# Editing a minibinder against a Holophagaceae outer membrane protein

The starting design is a 72-residue minibinder that rests its third helix against the target, an outer membrane protein beta-barrel domain-containing protein from Holophagaceae. All structures and binding outcomes here are computed, not measured.

Target sequence: MLRVLRNPVLILCAAGLAPLFAEEPKPAPETPACHTWHWRHRDRSEFAWQVQANMPAKELGTALDHTTGLGLGVQWNRYFKDGLSRRTRLEWNVFPEGGPAGTPALKTKASNYVLSFDHLYHFSGQFKGPYVLAGLGGVRWFFDRTPASGPRVSSHTTKLAVTAGAGYRFNRALSAEVRYLVSSVDRTYDGNVLQASAGIRF

Starting design: DEARRAAAEILDEMERALRERLREAEGDGDDDDEARARFGLAGVEATRRALDQGEDISIVVIMILFVYHNFF

Co-folded model of the target and the binder:
């Protein structure tokens, strides 16, 4: 048995890539082109925009007076078989200025950039319907603090992050997702955020 | 310092793995896998340069994650 020759469909599929634009109805190959279709689908990439609401949790929520941050971003998905994908997501989020109610002493304004690398699993085995995700990434936080008297003080920090969440792909254009972002590499600072997002593909 | 040495070792292993994948892709004539391996190697080189220039270790780790997630 010739192991390399057990897959002659792969050879025929590879040889047949060149005439994609000239694919007039020709005699079908004896072997179906399903290997080409499966492999091209597995390696397909998809770009999407997203918008998100960010709800700071724990100590971060208290520091920002539980304001909701708004952001937008882009994501790049690499699709694999069986509903699996790898997503690279880049986002920019802004939190309105906040501070303790009735106290003019200190106000904090925050923003961040997030770059995350998620693994997605769609339960249907296709890239539609419900999915879960988990990932790793990085967050760069920017804080501007304005005391009641005195100059504005700015700071920034970069932290590693862990993500986990679930979502739903409604159709080719639209998805919705809830994701929790944990940044706790530095024990002196909590950057935990609950994110709700909508993904948009054109 | 210890994290920086570990990052350098990881980058070395990533380079070896990507060069092996590149050889396999070239032998198989797989242009897509070849391109992915070459972009991955370019990413490793960029990350090594950042590490050698004293870039923040968190940023180096993020760059390593980027290369791994997208090119492996």
């Amino acid at each position: 048995m010739l192991r390399v020759l057990r897959n002659p469909v792969l050879i025929l599929c590879a040889a047949g890539l060149a005439p994609l634009f000239a694919e007039e109805p020709k005699p079908a190959p004896e072997t179906p082109a399903c290997h080409t279709w499966h492999w091209r689908h597995r390696d397909r990439s998809e770009f999407a925009w997203q918008v998100q609401a960010n709800m700071p949790a724990k100590e971060l929520g208290t520091a920002l007076d539980h304001t909701t941050g708004l952001g937008l971003g882009v994501q790049w998905n690499r699709y694999f078989k069986d509903g699996l994908s790898r997503r690279t997501r880049l986002e920019w989020n802004v939190f309105p200025e906040g501070g303790p109610a009735g106290t003019p002493a200190l106000k904090t304004k925050a923003s961040n950039y997030v770059l995350s690398f998620d693994h997605l699993y769609h339960f249907s085995g296709q890239f539609k319907g419900p999915y879960v995700l988990a990932g790793l990434g990085g967050v760069r936080w920017f804080f501007d603090r304005t005391p009641a008297s005195g100059p504005r003080v700015s700071s920034h920090t970069t932290k590693l992050a862990v993500t986990a969440g679930a979502g739903y792909r409604f159709n080719r254009a639209l998805s919705a997702e809830v994701r929790y972002l944990v940044s706790s590499v530095d024990r002196t600072y909590d950057g935990n955020v609950l994110q709700a997002s909508a993904g948009i593909r054109f | 310092d210890e994290a920086r040495r570990a990052a350098a070792e990881i980058l070395d292993e990533m380079e070896r793995a990507l060069r092996e994948r590149l050889r396999e892709a070239e032998g198989d004539g797989d242009d897509d896998d070849e391109a992915r391996a070459r972009f991955g190697l370019a990413g490793v080189e960029a990350t090594r340069r950042a590490l050698d220039q004293g870039e923040d270790i968190s940023i180096v780790v993020i760059m390593i994650l980027f290369v791994y997630h997208n090119f492996f």

The binder's Val61, Ile62, Leu65 and Phe66 cover a nonpolar patch formed by target Phe117, Leu136, Gly138 and Leu160. Further along, binder His69 hydrogen-bonds to the backbone of target Arg87 and Asp118, and binder Asn70 to target Thr88. Both also bond through their backbones to target Arg78.

Edits are always in the binder. Each variant is compared with the parent sequence, the best design up to that point.

## Phe39Met/Ser58Asn

Problem: Is predicted binding to the target diminished in the Phe39Met/Ser58Asn variant?

Solution: No; it is enhanced. In helix 3, Ser58 only grazes the target, whereas the longer Asn58 hydrogen-bonds to the backbone of target Thr158 and rests on target Leu160. Position 39, in helix 2, has no stable contact either way. The new bond plausibly helps, although the edits come together and the binder shifts. Both are carried forward.

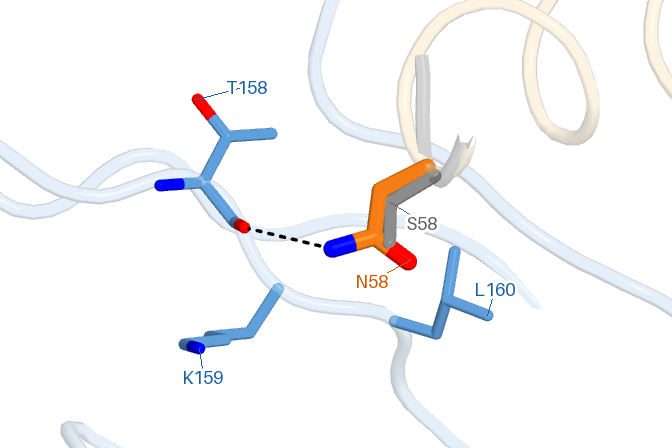
Ser58Asn beside target Thr158 and Leu160, with the old binder overlaid on the new pose, the old side chain gray, the new one orange and target residues blue. The close-ups each come from a single predicted structure, whose polar contacts are dashed; some don't hold up in repeat predictions, and the text doesn't count them.

## Glu55Tyr/Ile59Phe/His69Trp

Problem: Does Glu55Tyr/Ile59Phe/His69Trp represent an improvement in predicted binding?

Solution: No, a large regression, so the parent sequence stays. Trp69 keeps histidine's packing partners but loses the bond to the backbone of target Arg87, perhaps because its larger ring positions the donor differently. Phe59 loses isoleucine's faint contacts, and loop position 55 remains unengaged.

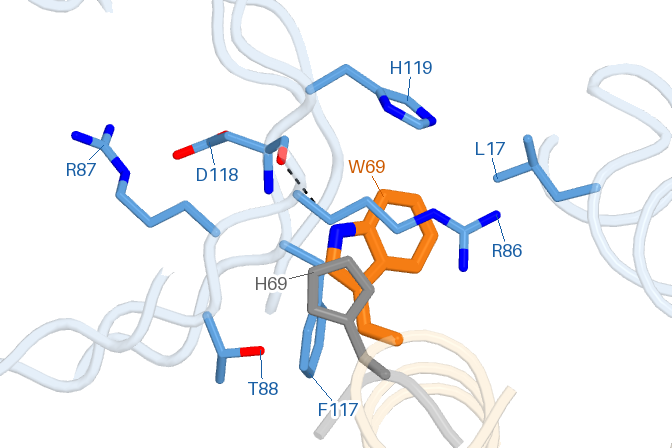
His69Trp among target Arg86, Arg87, Phe117, Asp118 and His119.

## Asp30Gln/Asn70Asp/Phe71Arg

Problem: Good or bad for predicted binding: Asp30Gln/Asn70Asp/Phe71Arg?

Solution: Very bad, and the edits are dropped. The variant cannot be placed reliably, so its contacts are unknown. In the parent sequence, loop residue Asp30 bonds to target His41, and Asn70 to target Thr88. Disturbing those bonds, or putting arginine near target Arg78, could be responsible.

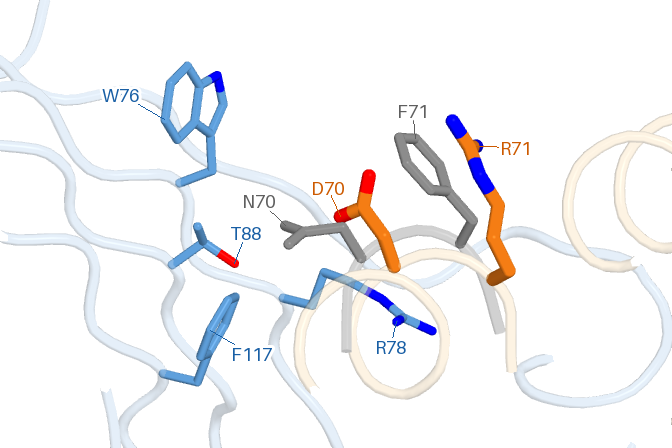
Asn70Asp/Phe71Arg with target Trp76, Arg78 and Thr88.

## Phe66Met/Phe71Val

Problem: Tell me whether Phe66Met/Phe71Val gains or loses predicted affinity.

Solution: It loses predicted affinity and is set aside. Met66 still meets target Phe117, and Val71 still brushes target Arg78. The binder shifts, but these contacts do not explain the loss.

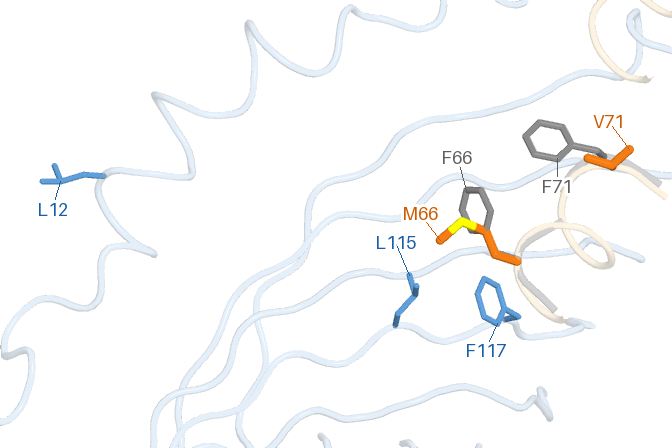
Phe66Met/Phe71Val with target Leu12, Leu115 and Phe117.

## Asp30Leu/His69Lys/Phe72Glu

Problem: Is modelled binding diminished in the Asp30Leu/His69Lys/Phe72Glu variant?

Solution: Yes, greatly, and the parent sequence stands. No dependable arrangement of the complex emerges. Leucine cannot make Asp30's side-chain hydrogen bond, and lysine may be repelled by target Arg78 and Arg86, which border His69. Terminal Phe72 changes too, so blame cannot be assigned.

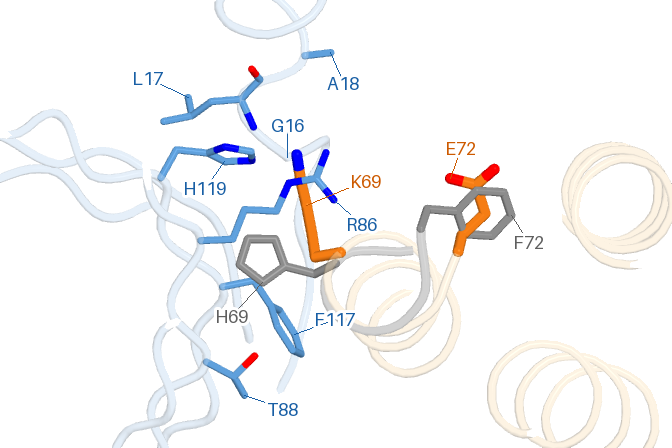
His69Lys/Phe72Glu overlaid on the earlier pose, with target Arg86, Phe117 and His119.

## Arg36Val/Phe66Leu/Tyr68Trp

Problem: Does Arg36Val/Phe66Leu/Tyr68Trp improve computed binding?

Solution: No, it is a regression and is not kept. Val36 removes a positive charge in helix 2 near target Arg42 and Arg78, Leu66 retains contact with target Phe117, and Trp68 stays peripheral. As the binder moves, its Phe72 gains a backbone bond to target Arg86, while its Asn70 loses one to target Arg78. Any relief of repulsion is apparently outweighed.

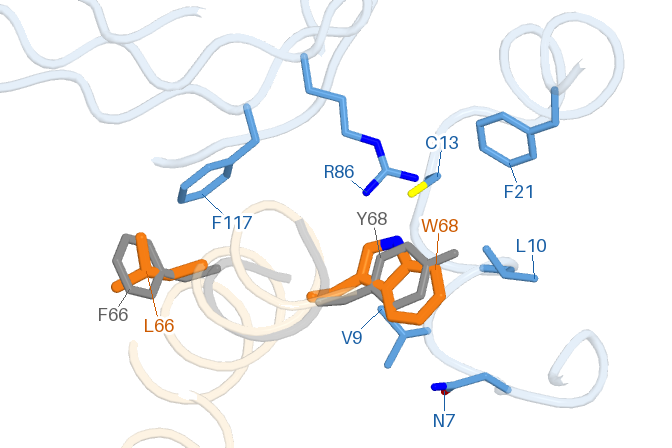
Phe66Leu/Tyr68Trp with target Phe21, Arg86 and Phe117.

## Ile62Met/Leu65Phe/Phe72Tyr

Problem: Good or bad for modelled binding: Ile62Met/Leu65Phe/Phe72Tyr?

Solution: Very bad, so it is discarded. Met62 adds contacts with target Leu115, Phe117 and Gly137, Phe65 adds target Leu136, and Tyr72 only skims the surface. Wider contact need not mean better fit: the larger side chains may push helix 3 out of place.

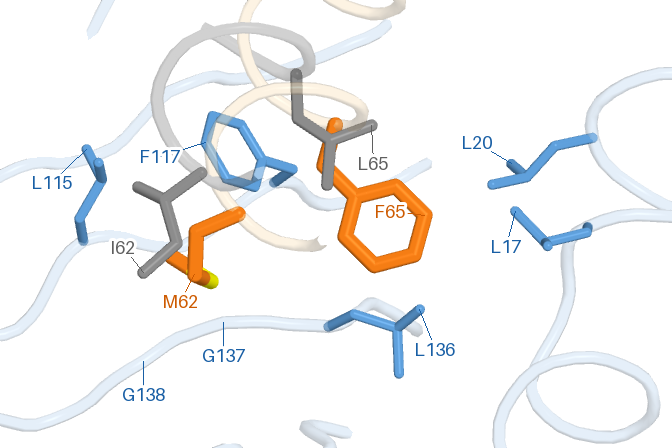
Ile62Met/Leu65Phe with target Leu115, Phe117, Leu136 and Gly138.

## Glu55Asn/Asn70Glu

Problem: Tell me whether Glu55Asn/Asn70Glu gains or loses computed affinity.

Solution: It loses computed affinity, leaving the parent sequence in place. Position 55 stays unengaged. Glu70 keeps the bond to target Thr88 but loses its backbone bond to target Arg78, and binder His69 parts from target Asp118 and His119. The longer side chain may dislodge this end of the helix.

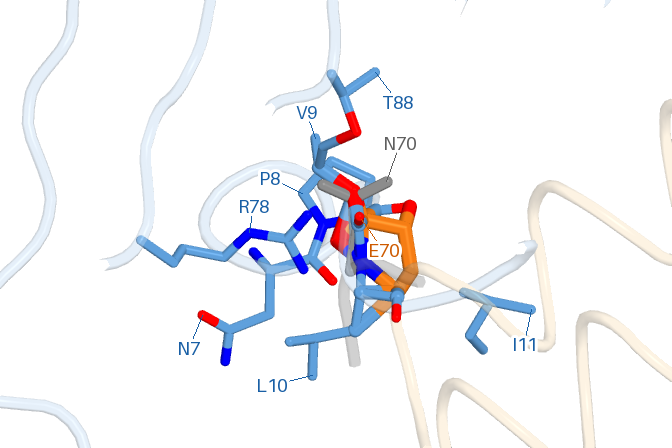
Asn70Glu with target Arg78 and Thr88.

## Glu2Pro/Ile59Thr/Val61Ile

Problem: Is predicted binding diminished in the Glu2Pro/Ile59Thr/Val61Ile variant?

Solution: No; it is enhanced, and all three edits are carried forward. Val61 lacks a lasting contact in the parent sequence, but Ile61 reaches target Leu160, and binder Asn58 settles against target Thr158. Pro2, in helix 1, makes no stable contact, and Thr59 hardly any. Isoleucine's extra carbon is a plausible, though unisolated, cause.

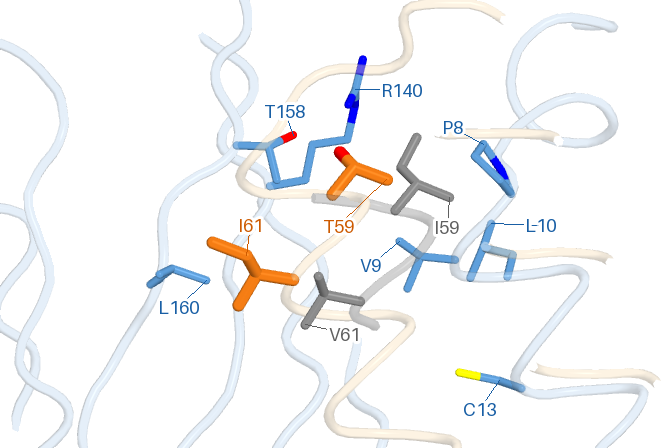
Ile59Thr/Val61Ile with target Arg140, Thr158 and Leu160.

## Phe66Tyr/His69Tyr

Problem: Does Phe66Tyr/His69Tyr represent an improvement in modelled binding?

Solution: No, a regression; neither edit is kept. Phe66 by now also lies against target Leu12, Cys13 and Gly16, and Tyr66 adds hydrogen bonds to their backbones. Tyr69 bonds to target His119 but gives up the backbone of target Arg87 and Asp118. The lost bonds may matter more than the new ones.

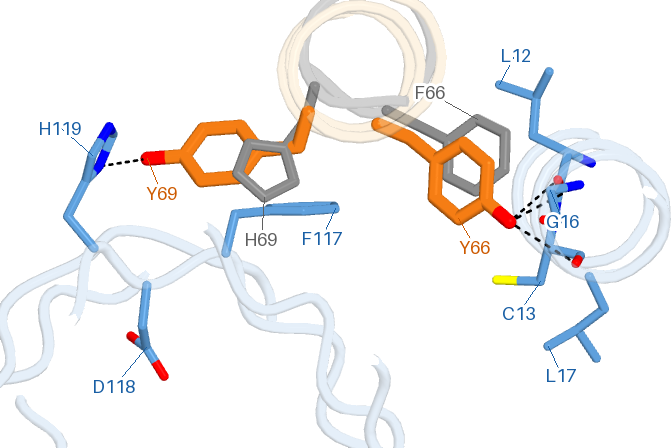
Phe66Tyr/His69Tyr with target Leu12, Cys13, Gly16 and His119.

## Asn58Gln/Phe72Ala

Problem: Good or bad for computed binding: Asn58Gln/Phe72Ala?

Solution: Very bad, and it is dropped. Gln58 still touches target Leu160 but loses the backbone bond to target Thr158, suggesting that the amide's reach matters. Binder Ile62 also leaves target Phe117. Ala72 sheds light contacts and may share the blame.

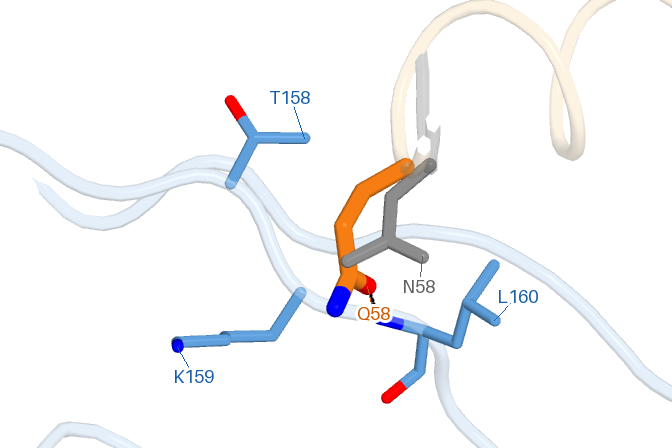
Asn58Gln with target Thr158, Lys159 and Leu160.

## Asp32Met/Asn70Tyr

Problem: Tell me whether Asp32Met/Asn70Tyr gains or loses predicted affinity.

Solution: It is predicted to lose a great deal and is rejected. The model finds no trustworthy placement. Asp32, in helix 2, has no stable contact to lose, so the likelier cause is a bulky ring where Asn70 bonds to target Thr88.

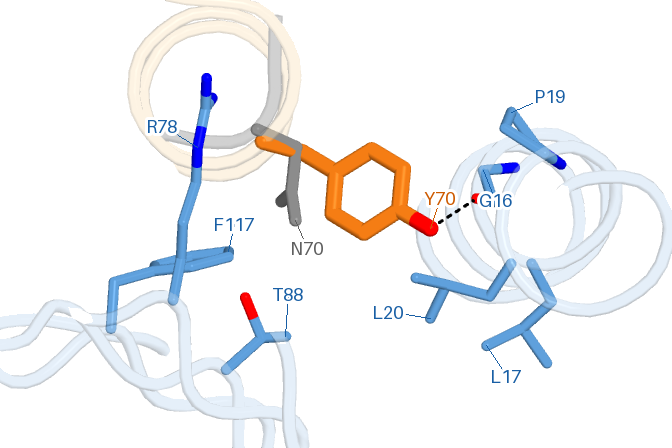
Asn70Tyr with target Arg78, Thr88 and Phe117.

## Asp33Leu/Arg36His/Phe72Leu

Problem: Is computed binding diminished in the Asp33Leu/Arg36His/Phe72Leu variant?

Solution: No, it is about the same, and the parent sequence stays. His36 removes the like-charge pairing with target Arg78, but it and Leu33 merely graze target Trp39. Leu72 remains peripheral, like Phe72. The repulsion may cost little, or the edits may offset one another.

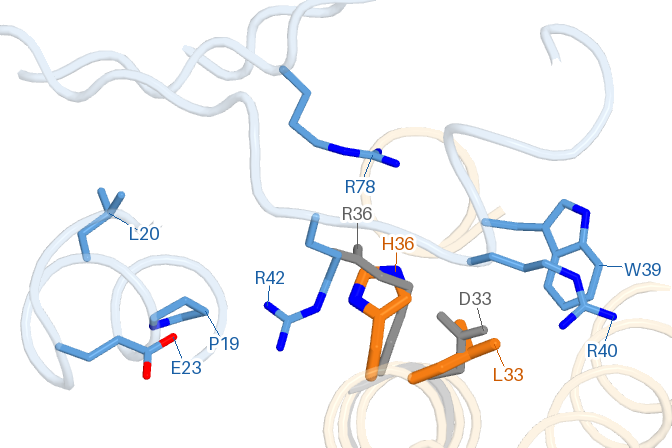
Asp33Leu/Arg36His with target Trp39, Arg42 and Arg78.

## Met14Gln/Asp32Phe

Problem: Does Met14Gln/Asp32Phe represent an improvement in predicted binding?

Solution: Yes, an improvement, and both edits are carried forward. Unlike aspartate, Phe32 lies against target Pro19 and Glu23. Binder Phe66 gains contact with target Trp76, and binder Phe71 with target Gly16. Ring packing against proline is a reasonable explanation, though Gln14, off the interface in helix 1, could act indirectly.

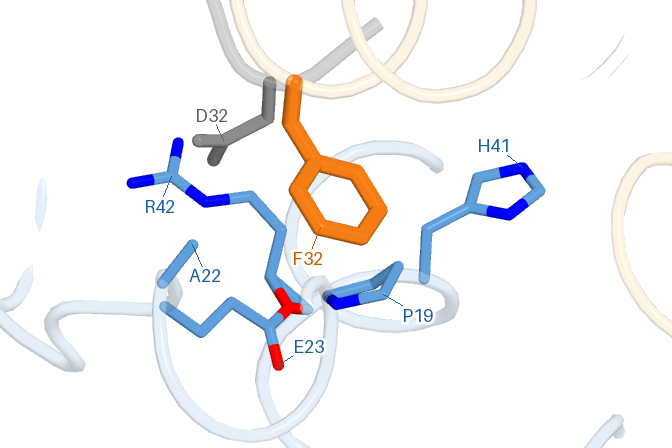
Asp32Phe with target Pro19, Ala22 and Glu23.

## Asp28Glu/Phe72Ile

Problem: Good or bad for predicted binding: Asp28Glu/Phe72Ile?

Solution: Bad, so neither is kept. Position 28, in helix 1, stays unengaged, and Ile72 loses a faint contact with target Arg78. The binder shifts: its Arg36 meets target Arg78, its Phe32 leaves target Pro19, and its Met63 leaves target Pro8 and Leu12. That lost nonpolar packing may explain the decline.

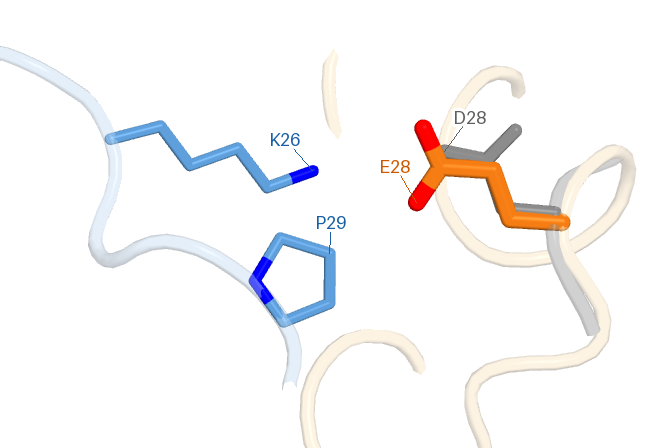
Asp28Glu with target Lys26 and Pro29, the old binder overlaid on the new pose.

## Arg23Lys/Phe32Asp/His69Asn

Problem: Tell me whether Arg23Lys/Phe32Asp/His69Asn gains or loses modelled affinity.

Solution: Neither; modelled affinity is roughly unchanged, and the parent sequence stays. Position 23, in helix 1, remains unengaged, and Asp32 forfeits phenylalanine's packing. Asn69 leaves target Asp118 and His119, but keeps the bond to target Arg87's backbone and adds one to target Thr88. Asparagine may compensate for the lost ring, or that ring may matter less than it seems.

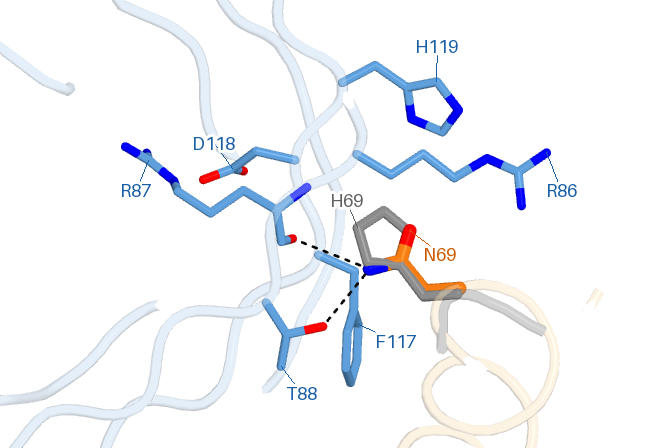
His69Asn with target Arg86, Arg87, Thr88 and Phe117.

## What this target wants

The best design, Glu2Pro/Met14Gln/Asp32Phe/Phe39Met/Ser58Asn/Ile59Thr/Val61Ile, has a confidently modelled interface and is predicted to bind far better than the start.

Final design: DPARRAAAEILDEQERALRERLREAEGDGDDFDEARARMGLAGVEATRRALDQGEDINTVIIMILFVYHNFF

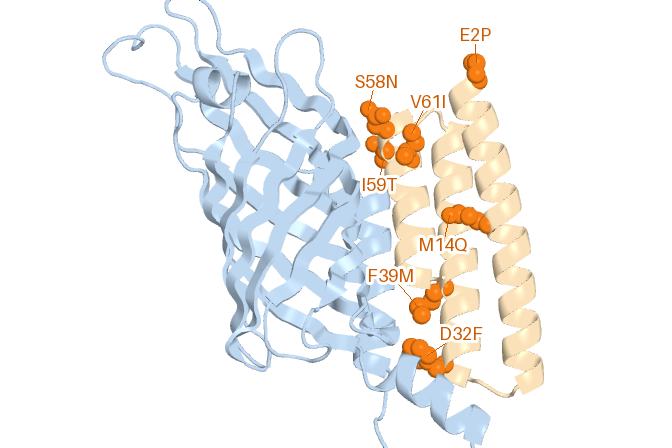
The final complex, with the target pale blue, the binder pale orange and side chains that differ from the start as orange spheres.

The predictions favor a nonpolar face on helix 3 with compact hydrogen-bonding residues at both ends, although every preference is inferred from combined edits. At one end, binder Asn58 reaches the backbone of target Thr158. At the other, binder His69 (or possibly asparagine) engages target Arg87's backbone, and binder Asn70 bonds to target Trp76 and Thr88.

Between them, binder Ile61, Ile62, Leu65 and Phe66 cover the patch around target Phe117 and Leu160. The binder's nonpolar Phe32, Met39, Met63, Phe66 and Phe71 pack along the target's helical stretch from Pro8 to Pro19.

The predictions disfavor variants with large rings or lysine at binder position 69, acidic or bulky residues at 70, glutamine at 58, larger side chains at 62 and 65 together, or methionine, leucine or tyrosine at 66. They favor preserving the hydrogen bonds to the target's strands over simply adding contacts.